Side-chain replacements in a minibinder against a Prevotellaceae immunity protein

The target was a contact-dependent growth inhibition system immunity protein from Prevotellaceae, or possibly one domain of it.

Target sequence: MKMEQENNSKGLTARILGEQPTALQKTLNKTISQLLHHEWVGPTPTHDDSFIQQNLYRLYHTIVADLDIEDVRFLINQEILLDDMMPIALGYLRMNILAEGDFYEGDLLNAVLSVSNIFWENHLELKMSLKNIINENLGVIESSDIPRKVIRNTENFLFDS

Starting binder sequence: MSSEKLELPSESSVVEFEVELDGRRISITVRPRRPFEARVDGEPRKVFIFAIHFRVNGGRLEYAQLVAANLTVDEVLEAIREALSE

A model of the two together, with the target as the first chain:
């Protein structure tokens, strides 16, 4: 008899959001399209379209509860629904500052750190929350084997008042 | 050497190797990640976003990526050169 161990992070976004204030929990069963108040315009993407376009179409039809870490990283990287995605991303980072989407340890952190200053200027509570999360995990970040750009972006974020 | 294909058929695949590139020793790990369909040479094919983790002279981890159905060593090295020029 063969036993396989499955790594299953499915439903983790739902659990993170379930620990948030009630107002944030209201998004769990809404699709990305519903949160954008915007239906997909044009034909369904095909193999002739970019990965970004194919992936965004899939996400338009995905409820928040079903998003995985990479979906959250992708949406933040595209600066889509930052008000809804950032609290979820910070939840992931509180659990593991080196949380990994598809590409490398710390790729979620790097996407979060790369968001334009306009977002942070309009969300000072989230900015302070991220600074606190980073400061509580400086030892982990400094000792980890993550890309140089993530370290540089972390330092830049901490030094920006 | 340079047109050598890497054996990376699935998301669980990994290839590790080392080369000298422009007088520097580069340690490389390649993994196929997010699969999707794209047109390659006129045909729909399964392709991957390949994660390329590398180190220059044993230094800190660096990252590059490439979209392809298959990879050769040359294609990996070109992606690394691009990442280093940034």
């Amino acid at each position: 008899m063969k036993m396989e161990q499955e790594n299953n992070s499915k439903g983790l976004t739902a659990r993170i959001l379930g620990e948030q204030p009630t107002a944030l929990q209201k998004t769990l069963n809404k699709t990305i399209s519903q949160l954008l108040h915007h239906e997909w315009v044009g034909p369904t993407p095909t193999h002739d379209d970019s990965f970004i376009q194919q992936n965004l179409y899939r996400l338009y039809h995905t409820i928040v509860a079903d998003l995985d870490i990479e979906d959250v990283r992708f949406l933040i990287n595209q600066e889509i629904l930052l008000d809804d995605m950032m609290p979820i991303a910070l939840g992931y980072l509180r659990m593991n500052i080196l949380a990994e989407g598809d590409f490398y340890e710390g790729d979620l952190l790097n996407a979060v750190l790369s968001v334009s200053n306009i977002f942070w200027e309009n969300h000072l509570e989230l900015k302070m929350s991220l600074k606190n999360i980073i400061n509580e995990n400086l030892g982990v970040i400094e000792s980890s084997d993550i890309p140089r750009k993530v370290i540089r972006n972390t330092e830049n974020f901490l030094f920006d008042s | 050497m340079s047109s050598e294909k890497l054996e990376l058929p699935s998301e669980s695949s990994v290839v590790e190797f080392e080369v000298e590139l422009d007088g520097r020793r580069i340690s490389i790990t390649v993994r196929p990640r997010r699969p999707f369909e794209a047109r390659v040479d006129g045909e729909p094919r399964k392709v991957f976003i390949f994660a390329i983790h590398f180190r220059v002279n044993g230094g800190r981890l660096e990252y590059a990526q490439l979209v392809a159905a298959n990879l050769t060593v040359d294609e990996v090295l070109e992606a690394i050169r691009e990442a280093l020029s940034e």

All structures and binding changes described here were computed, and none was measured.

1. The first mutant, R33A + I49F, was predicted to be tolerated, with binding about unchanged, so the starting design remained the current lead. Binder A33 lost the arginine's hydrogen bond to the backbone of target D102, while F49 lay against target F51 and F103 as isoleucine had. Binder R31 gained a salt bridge to target E100 and a hydrogen bond to the F103 backbone, which may have compensated.

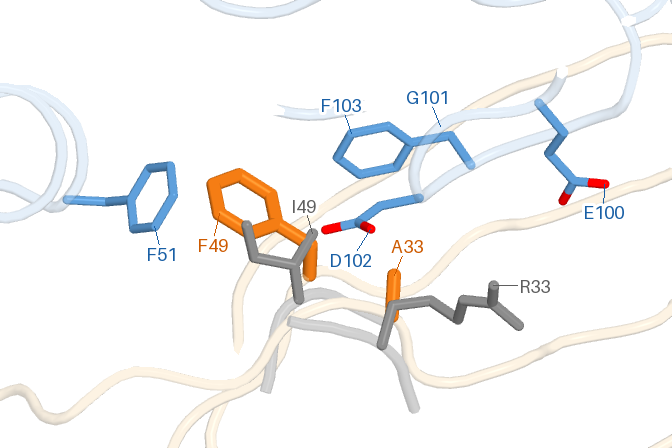
R33A + I49F near target F51, E100, D102 and F103, with old side chains in gray, new ones in orange and target residues in blue. In every panel, a dashed line is a polar contact in that particular model; the discussion ignores those that don't recur across predictions.

2. With F36M, predicted binding was far weaker. Binder F36 had rested against target F51, and the methionine mutant could not be placed on the target with confidence. Methionine is hydrophobic but flexible, so this site probably depended on the flat, rigid surface of a ring.

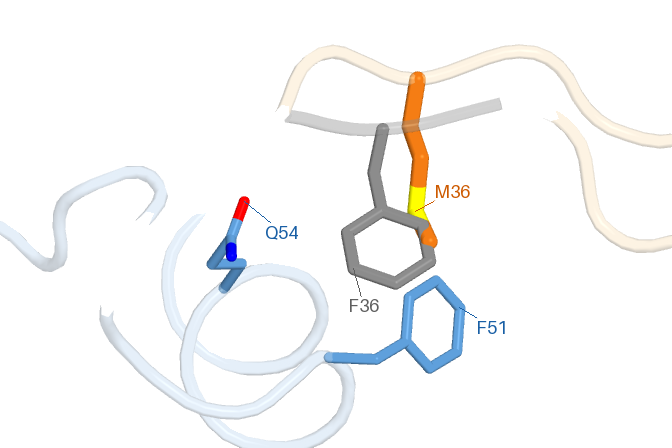
F36M beside target F51 and Q54.

3. L61G was predicted to be very damaging. From a binder loop, L61 had nestled against target D145, I146 and P147 and made a backbone-to-backbone hydrogen bond with target R148. Glycine offered only a backbone hydrogen bond to D145. Removing the side chain likely both uncovered this patch and loosened the loop, and contacts gained elsewhere did not make up for it.

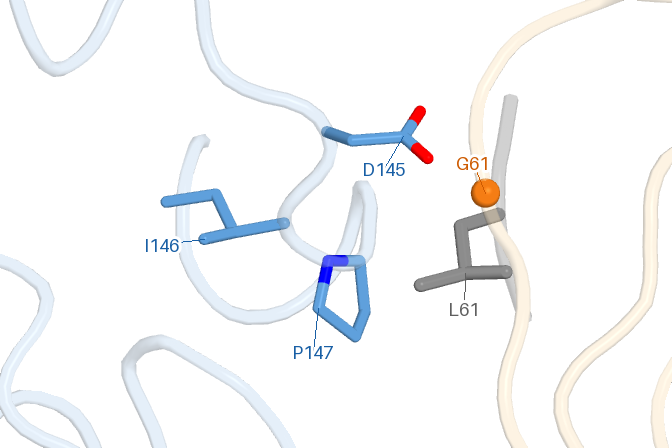
L61G with target D145, I146 and P147.

4. The predicted effect of A51Y was strongly negative. Binder A51 had only grazed target F103, and the mutant yielded no reliable bound arrangement. A light contact need not mean spare room, and the much larger tyrosine may have crowded the interface.

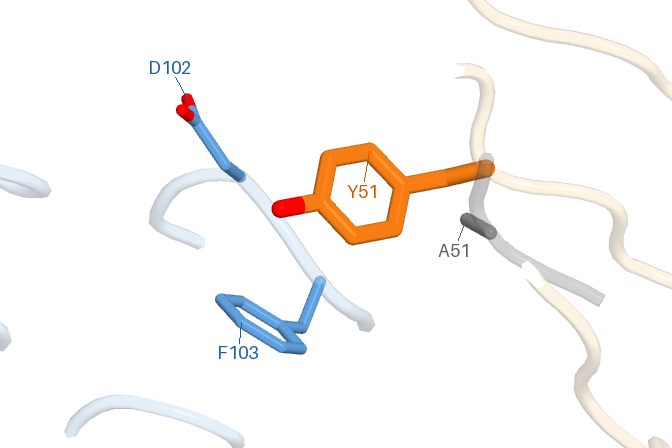
A51Y next to target D102 and F103.

5. F36I + L61W was predicted to bind far worse. In the current lead, these positions met target F51 and the target stretch from D145 to R148, but the mutant's placement was too uncertain to assign contacts. The missing ring at 36, the added bulk at 61, or both could have been responsible.

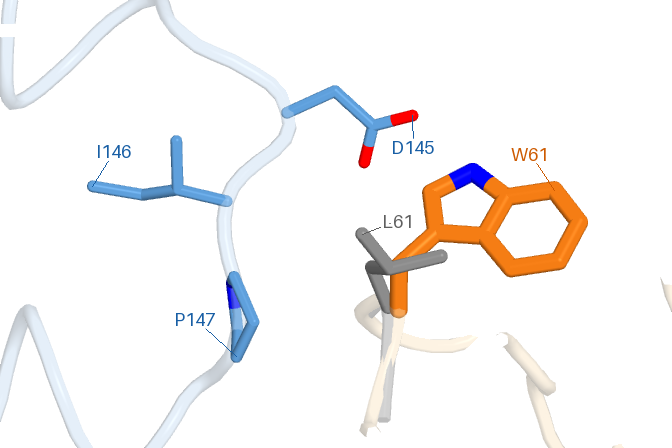
L61W laid onto the earlier design's pose, near target D145, I146 and P147.

6. P44Q + I49R was predicted to weaken binding greatly. Binder Q44 stayed against target H47 and added a hydrogen bond. Binder R49 still touched target F51 and F103 and formed salt bridges with E70 and D102, but it approached the target's like-charged R73. Meanwhile, binder R34 left target F51, and binder R39 lost part of its contact with H47. A charge in this aromatic patch may have cost more than the salt bridges returned, although neither replacement was tested alone.

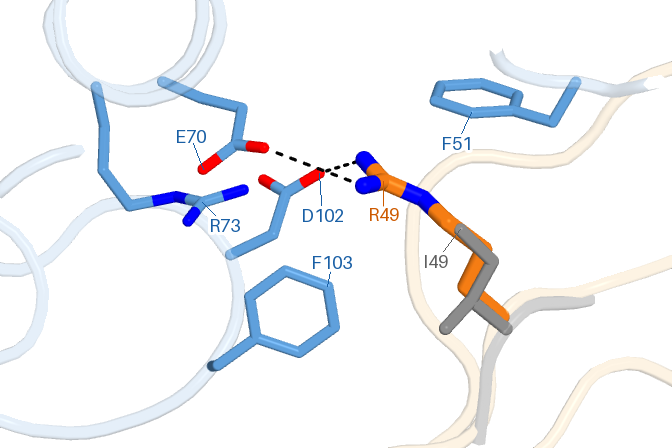
I49R among target F51, E70, R73, D102 and F103.

7. For R39L + R60K, predicted binding was weaker. Binder L39 still touched target H47 but lost the hydrogen bonds to it and the salt bridge with target D48. Binder R60 had hydrogen-bonded to the target backbone at S144 and I146 and leaned on R148, whereas lysine merely brushed target E142. Either loss could have explained the result.

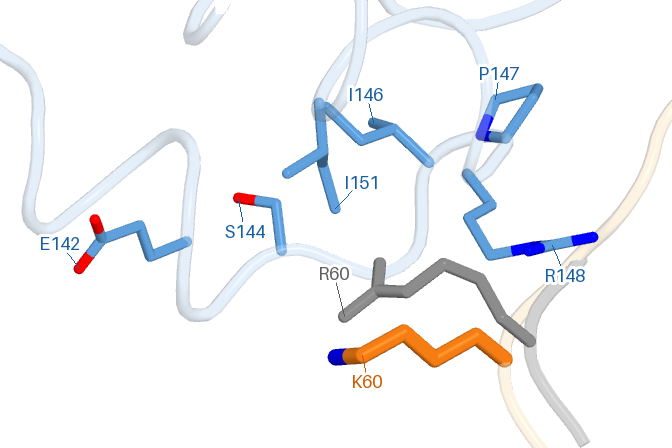
R60K with target E142, S144, I146 and R148.

8. F36W + H53F was predicted to be advantageous and became the current lead. Binder W36 kept a ring against target F51. Binder F53 stayed against target Y104, giving up the histidine's hydrogen bond to the backbone of target F103. Elsewhere, binder R34, E37 and R39 gained packing contacts, while binder Y63 lost its contact with F103. This mutant alone could not show which replacement helped.

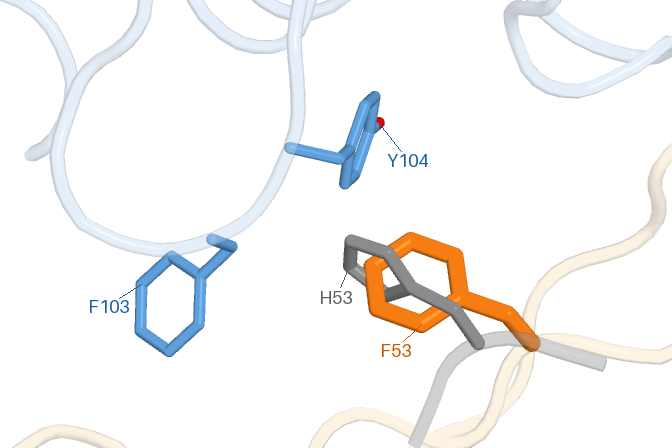
H53F beside target F103 and Y104.

9. The predicted effect of R34K was neutral, and it was not carried forward. Like arginine, the binder's lysine lay against target F51, D102 and F103 and formed a salt bridge with D102. A hydrogen bond to target N55 disappeared, but so did a close approach to the positive target R58, and these changes may have cancelled.

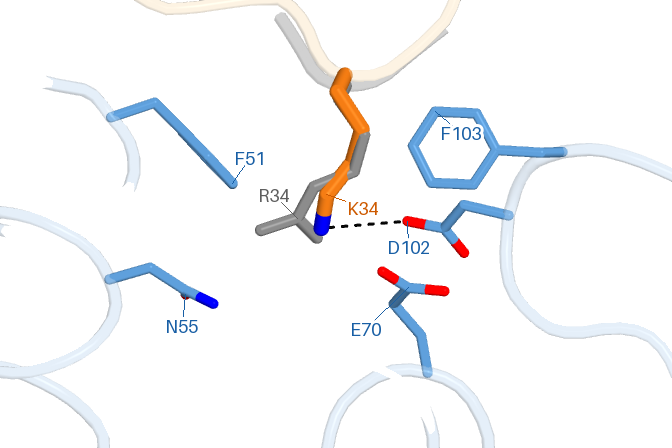
R34K near target F51, N55, D102 and F103.

10. R39Q + R55L was predicted to be severely damaging. Binder R39 and R55 had formed salt bridges with target D48 and D145, respectively, and no trustworthy complex emerged without them. Neutral side chains cannot make those bridges, which suggested that charge pairing mattered at one or both sites.

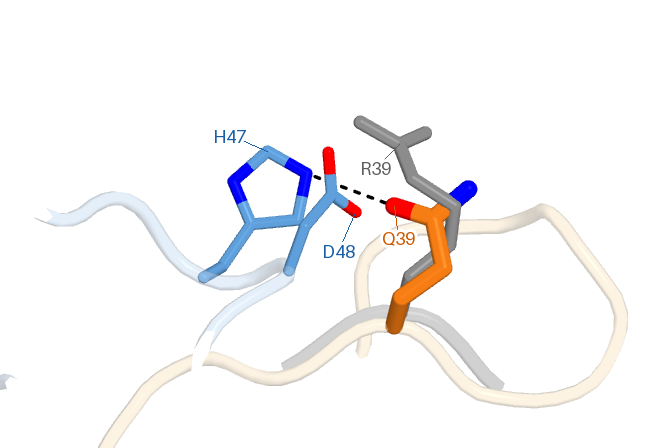
R39Q with target H47 and D48.

11. W36F was predicted to strengthen binding, and this mutant became the current lead. Both rings sat against target F51, while binder R33 moved its hydrogen bond from the backbone of target D102 to that of F103. These contacts did not clearly explain the gain. However, the design now differed from the start only by H53F, so that replacement accounted for the earlier improvement, perhaps because a more hydrophobic ring suited target Y104.

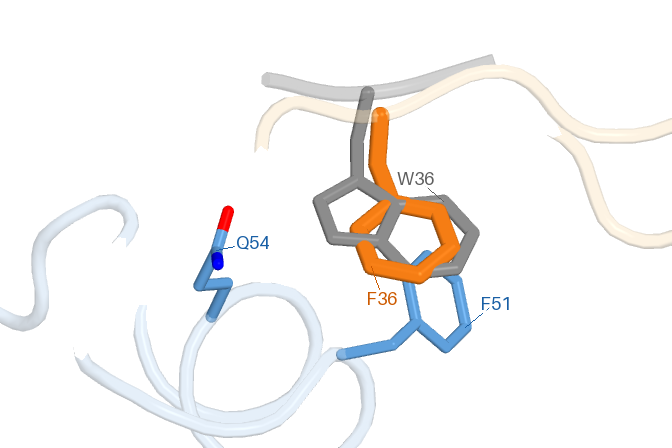
W36F next to target F51 and Q54.

12. The R39H mutant was predicted to bind worse. Binder H39 kept the backbone pairing with target H47 and still touched H47 and D48, but an ordinary hydrogen bond replaced the salt bridge to D48. A further hydrogen bond to H47 was lost, as were binder P44's contact with H47 and binder R33's bond to target F103. The shorter, mostly neutral histidine was probably a poorer partner for aspartate.

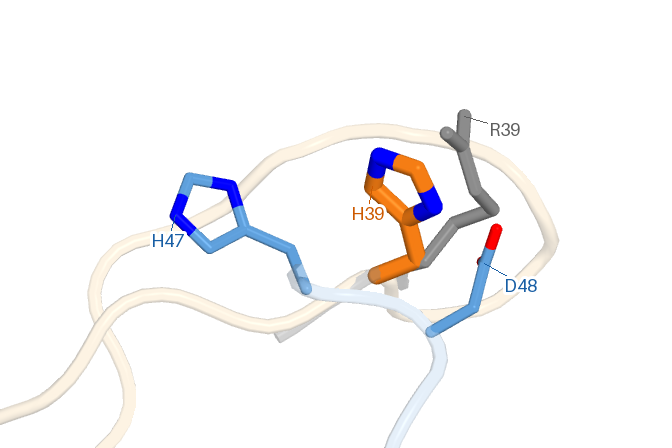
R39H beside target H47 and D48.

13. Predicted binding was much weaker for F36L + R55L. The pair removed the binder's ring facing target F51 and its charge facing target D145, and the complex could not be modelled with confidence. This echoed earlier results at both positions, without separating their contributions.

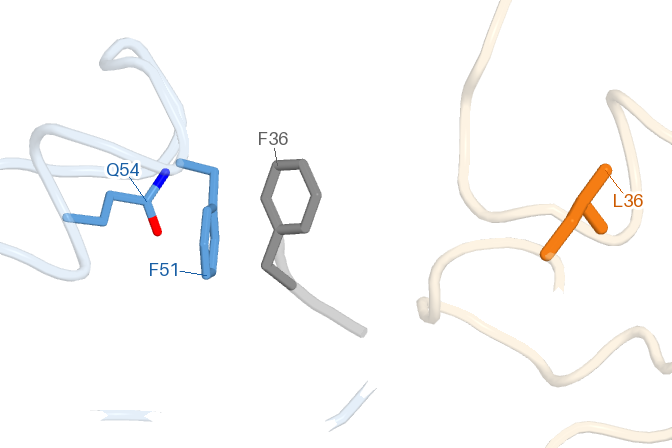
F36L laid onto the earlier design's pose, near target F51 and Q54.

14. P44V + L66A had a positive predicted effect and became the current lead. Binder V44 rested on target H47 as proline had, and binder position 66 made no lasting contact with the target before or after. Binder R39 even lost a hydrogen bond to H47, so the contacts did not explain the gain. Valine generally suits a strand better than proline, but neither replacement could be credited individually.

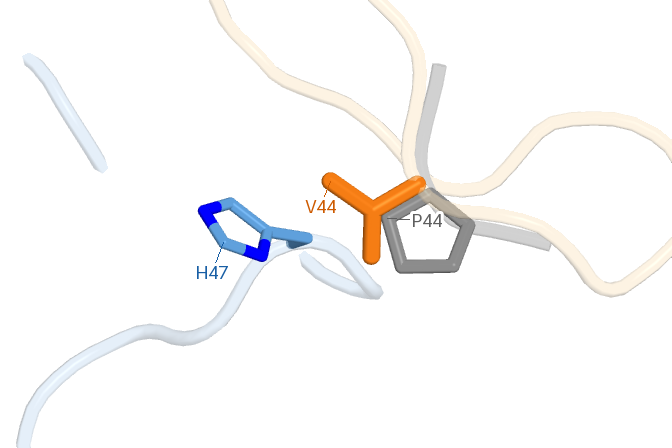
P44V with target H47.

15. L61D + Y63F was predicted to weaken binding sharply. Binder L61 had covered target D145, I146 and P147, and binder Y63 had lain against target Y104, P147 and K149. The mutant had no dependable placement. Aspartate would remove hydrophobic surface and might repel D145, though losing the tyrosine hydroxyl could also have contributed.

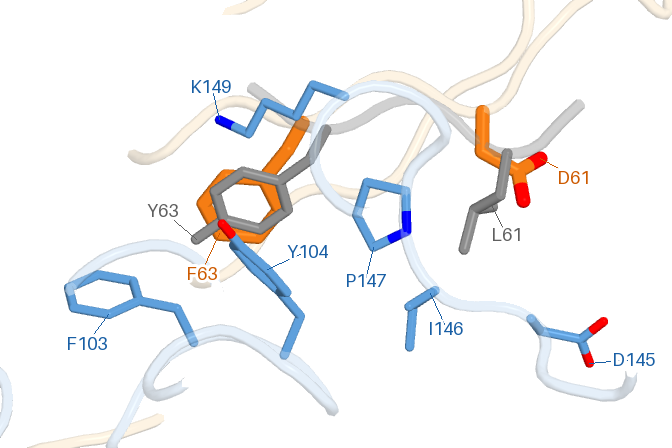
L61D + Y63F among target Y104, D145, I146, P147 and K149.

16. V44R + E62L was predicted to bind much worse and was not kept. Binder R44 still lay against target H47, but binder L62 hardly reached target R148, where glutamate had both packed and formed a salt bridge. The contacts of binder R33 and R34 also shifted. The lost charge pair was a plausible cause, though the arginine at 44 could not be ruled out.

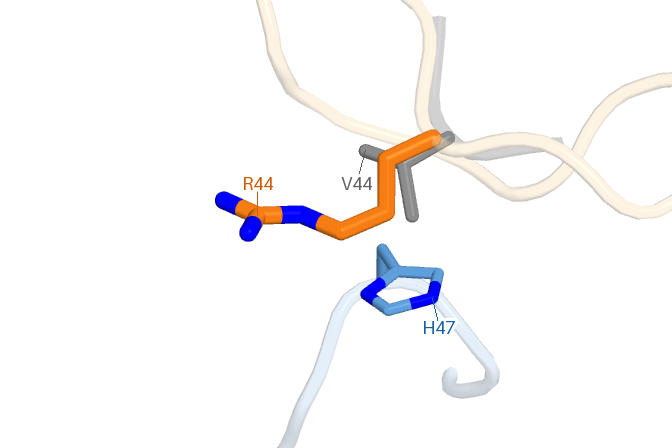
V44R next to target H47.

The best design overall was mutant 14, which carried P44V + H53F + L66A relative to the start. It was predicted to bind far better than the starting design, and its interface was modelled with confidence.

Final binder sequence: MSSEKLELPSESSVVEFEVELDGRRISITVRPRRPFEARVDGEVRKVFIFAIFFRVNGGRLEYAQAVAANLTVDEVLEAIREALSE

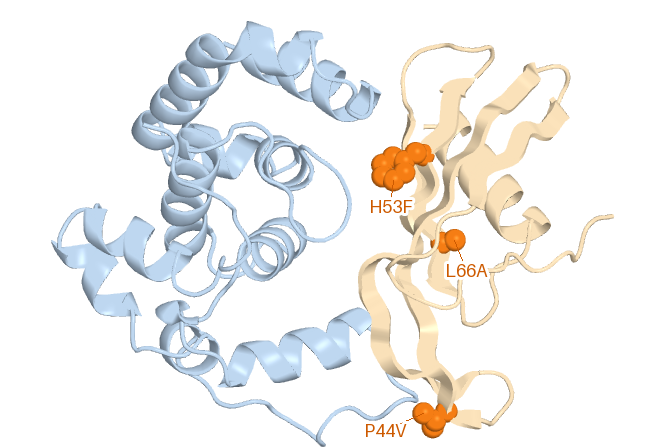
The whole final complex, with the target in pale blue, the binder in pale orange and the side chains that differ from the start as orange spheres.

For this target, the predictions favored hydrophobic side chains against its aromatic F51, F103 and Y104. On the binder, that meant phenylalanine at 36, ahead of tryptophan, along with a nonpolar residue at 49 and phenylalanine over histidine at 53. Binder L61 covered the target loop from D145 to P147, with Y63 alongside. Around these contacts, the favored designs kept complementary charges, pairing binder R39 with target D48, R55 with D145, E62 with R148, and arginine or lysine at 34 with D102. Valine at binder position 44 and alanine at 66 were favored as a pair.

The clearest things to avoid in the binder, each predicted to be damaging alone, were methionine at 36, a bulky tyrosine at 51, glycine at 61 and histidine at 39. With less certainty, the paired replacements also argued against other ringless residues at 36, a positive charge at 49, tryptophan or aspartate at 61, and removing the charges at 39, 55 or 62.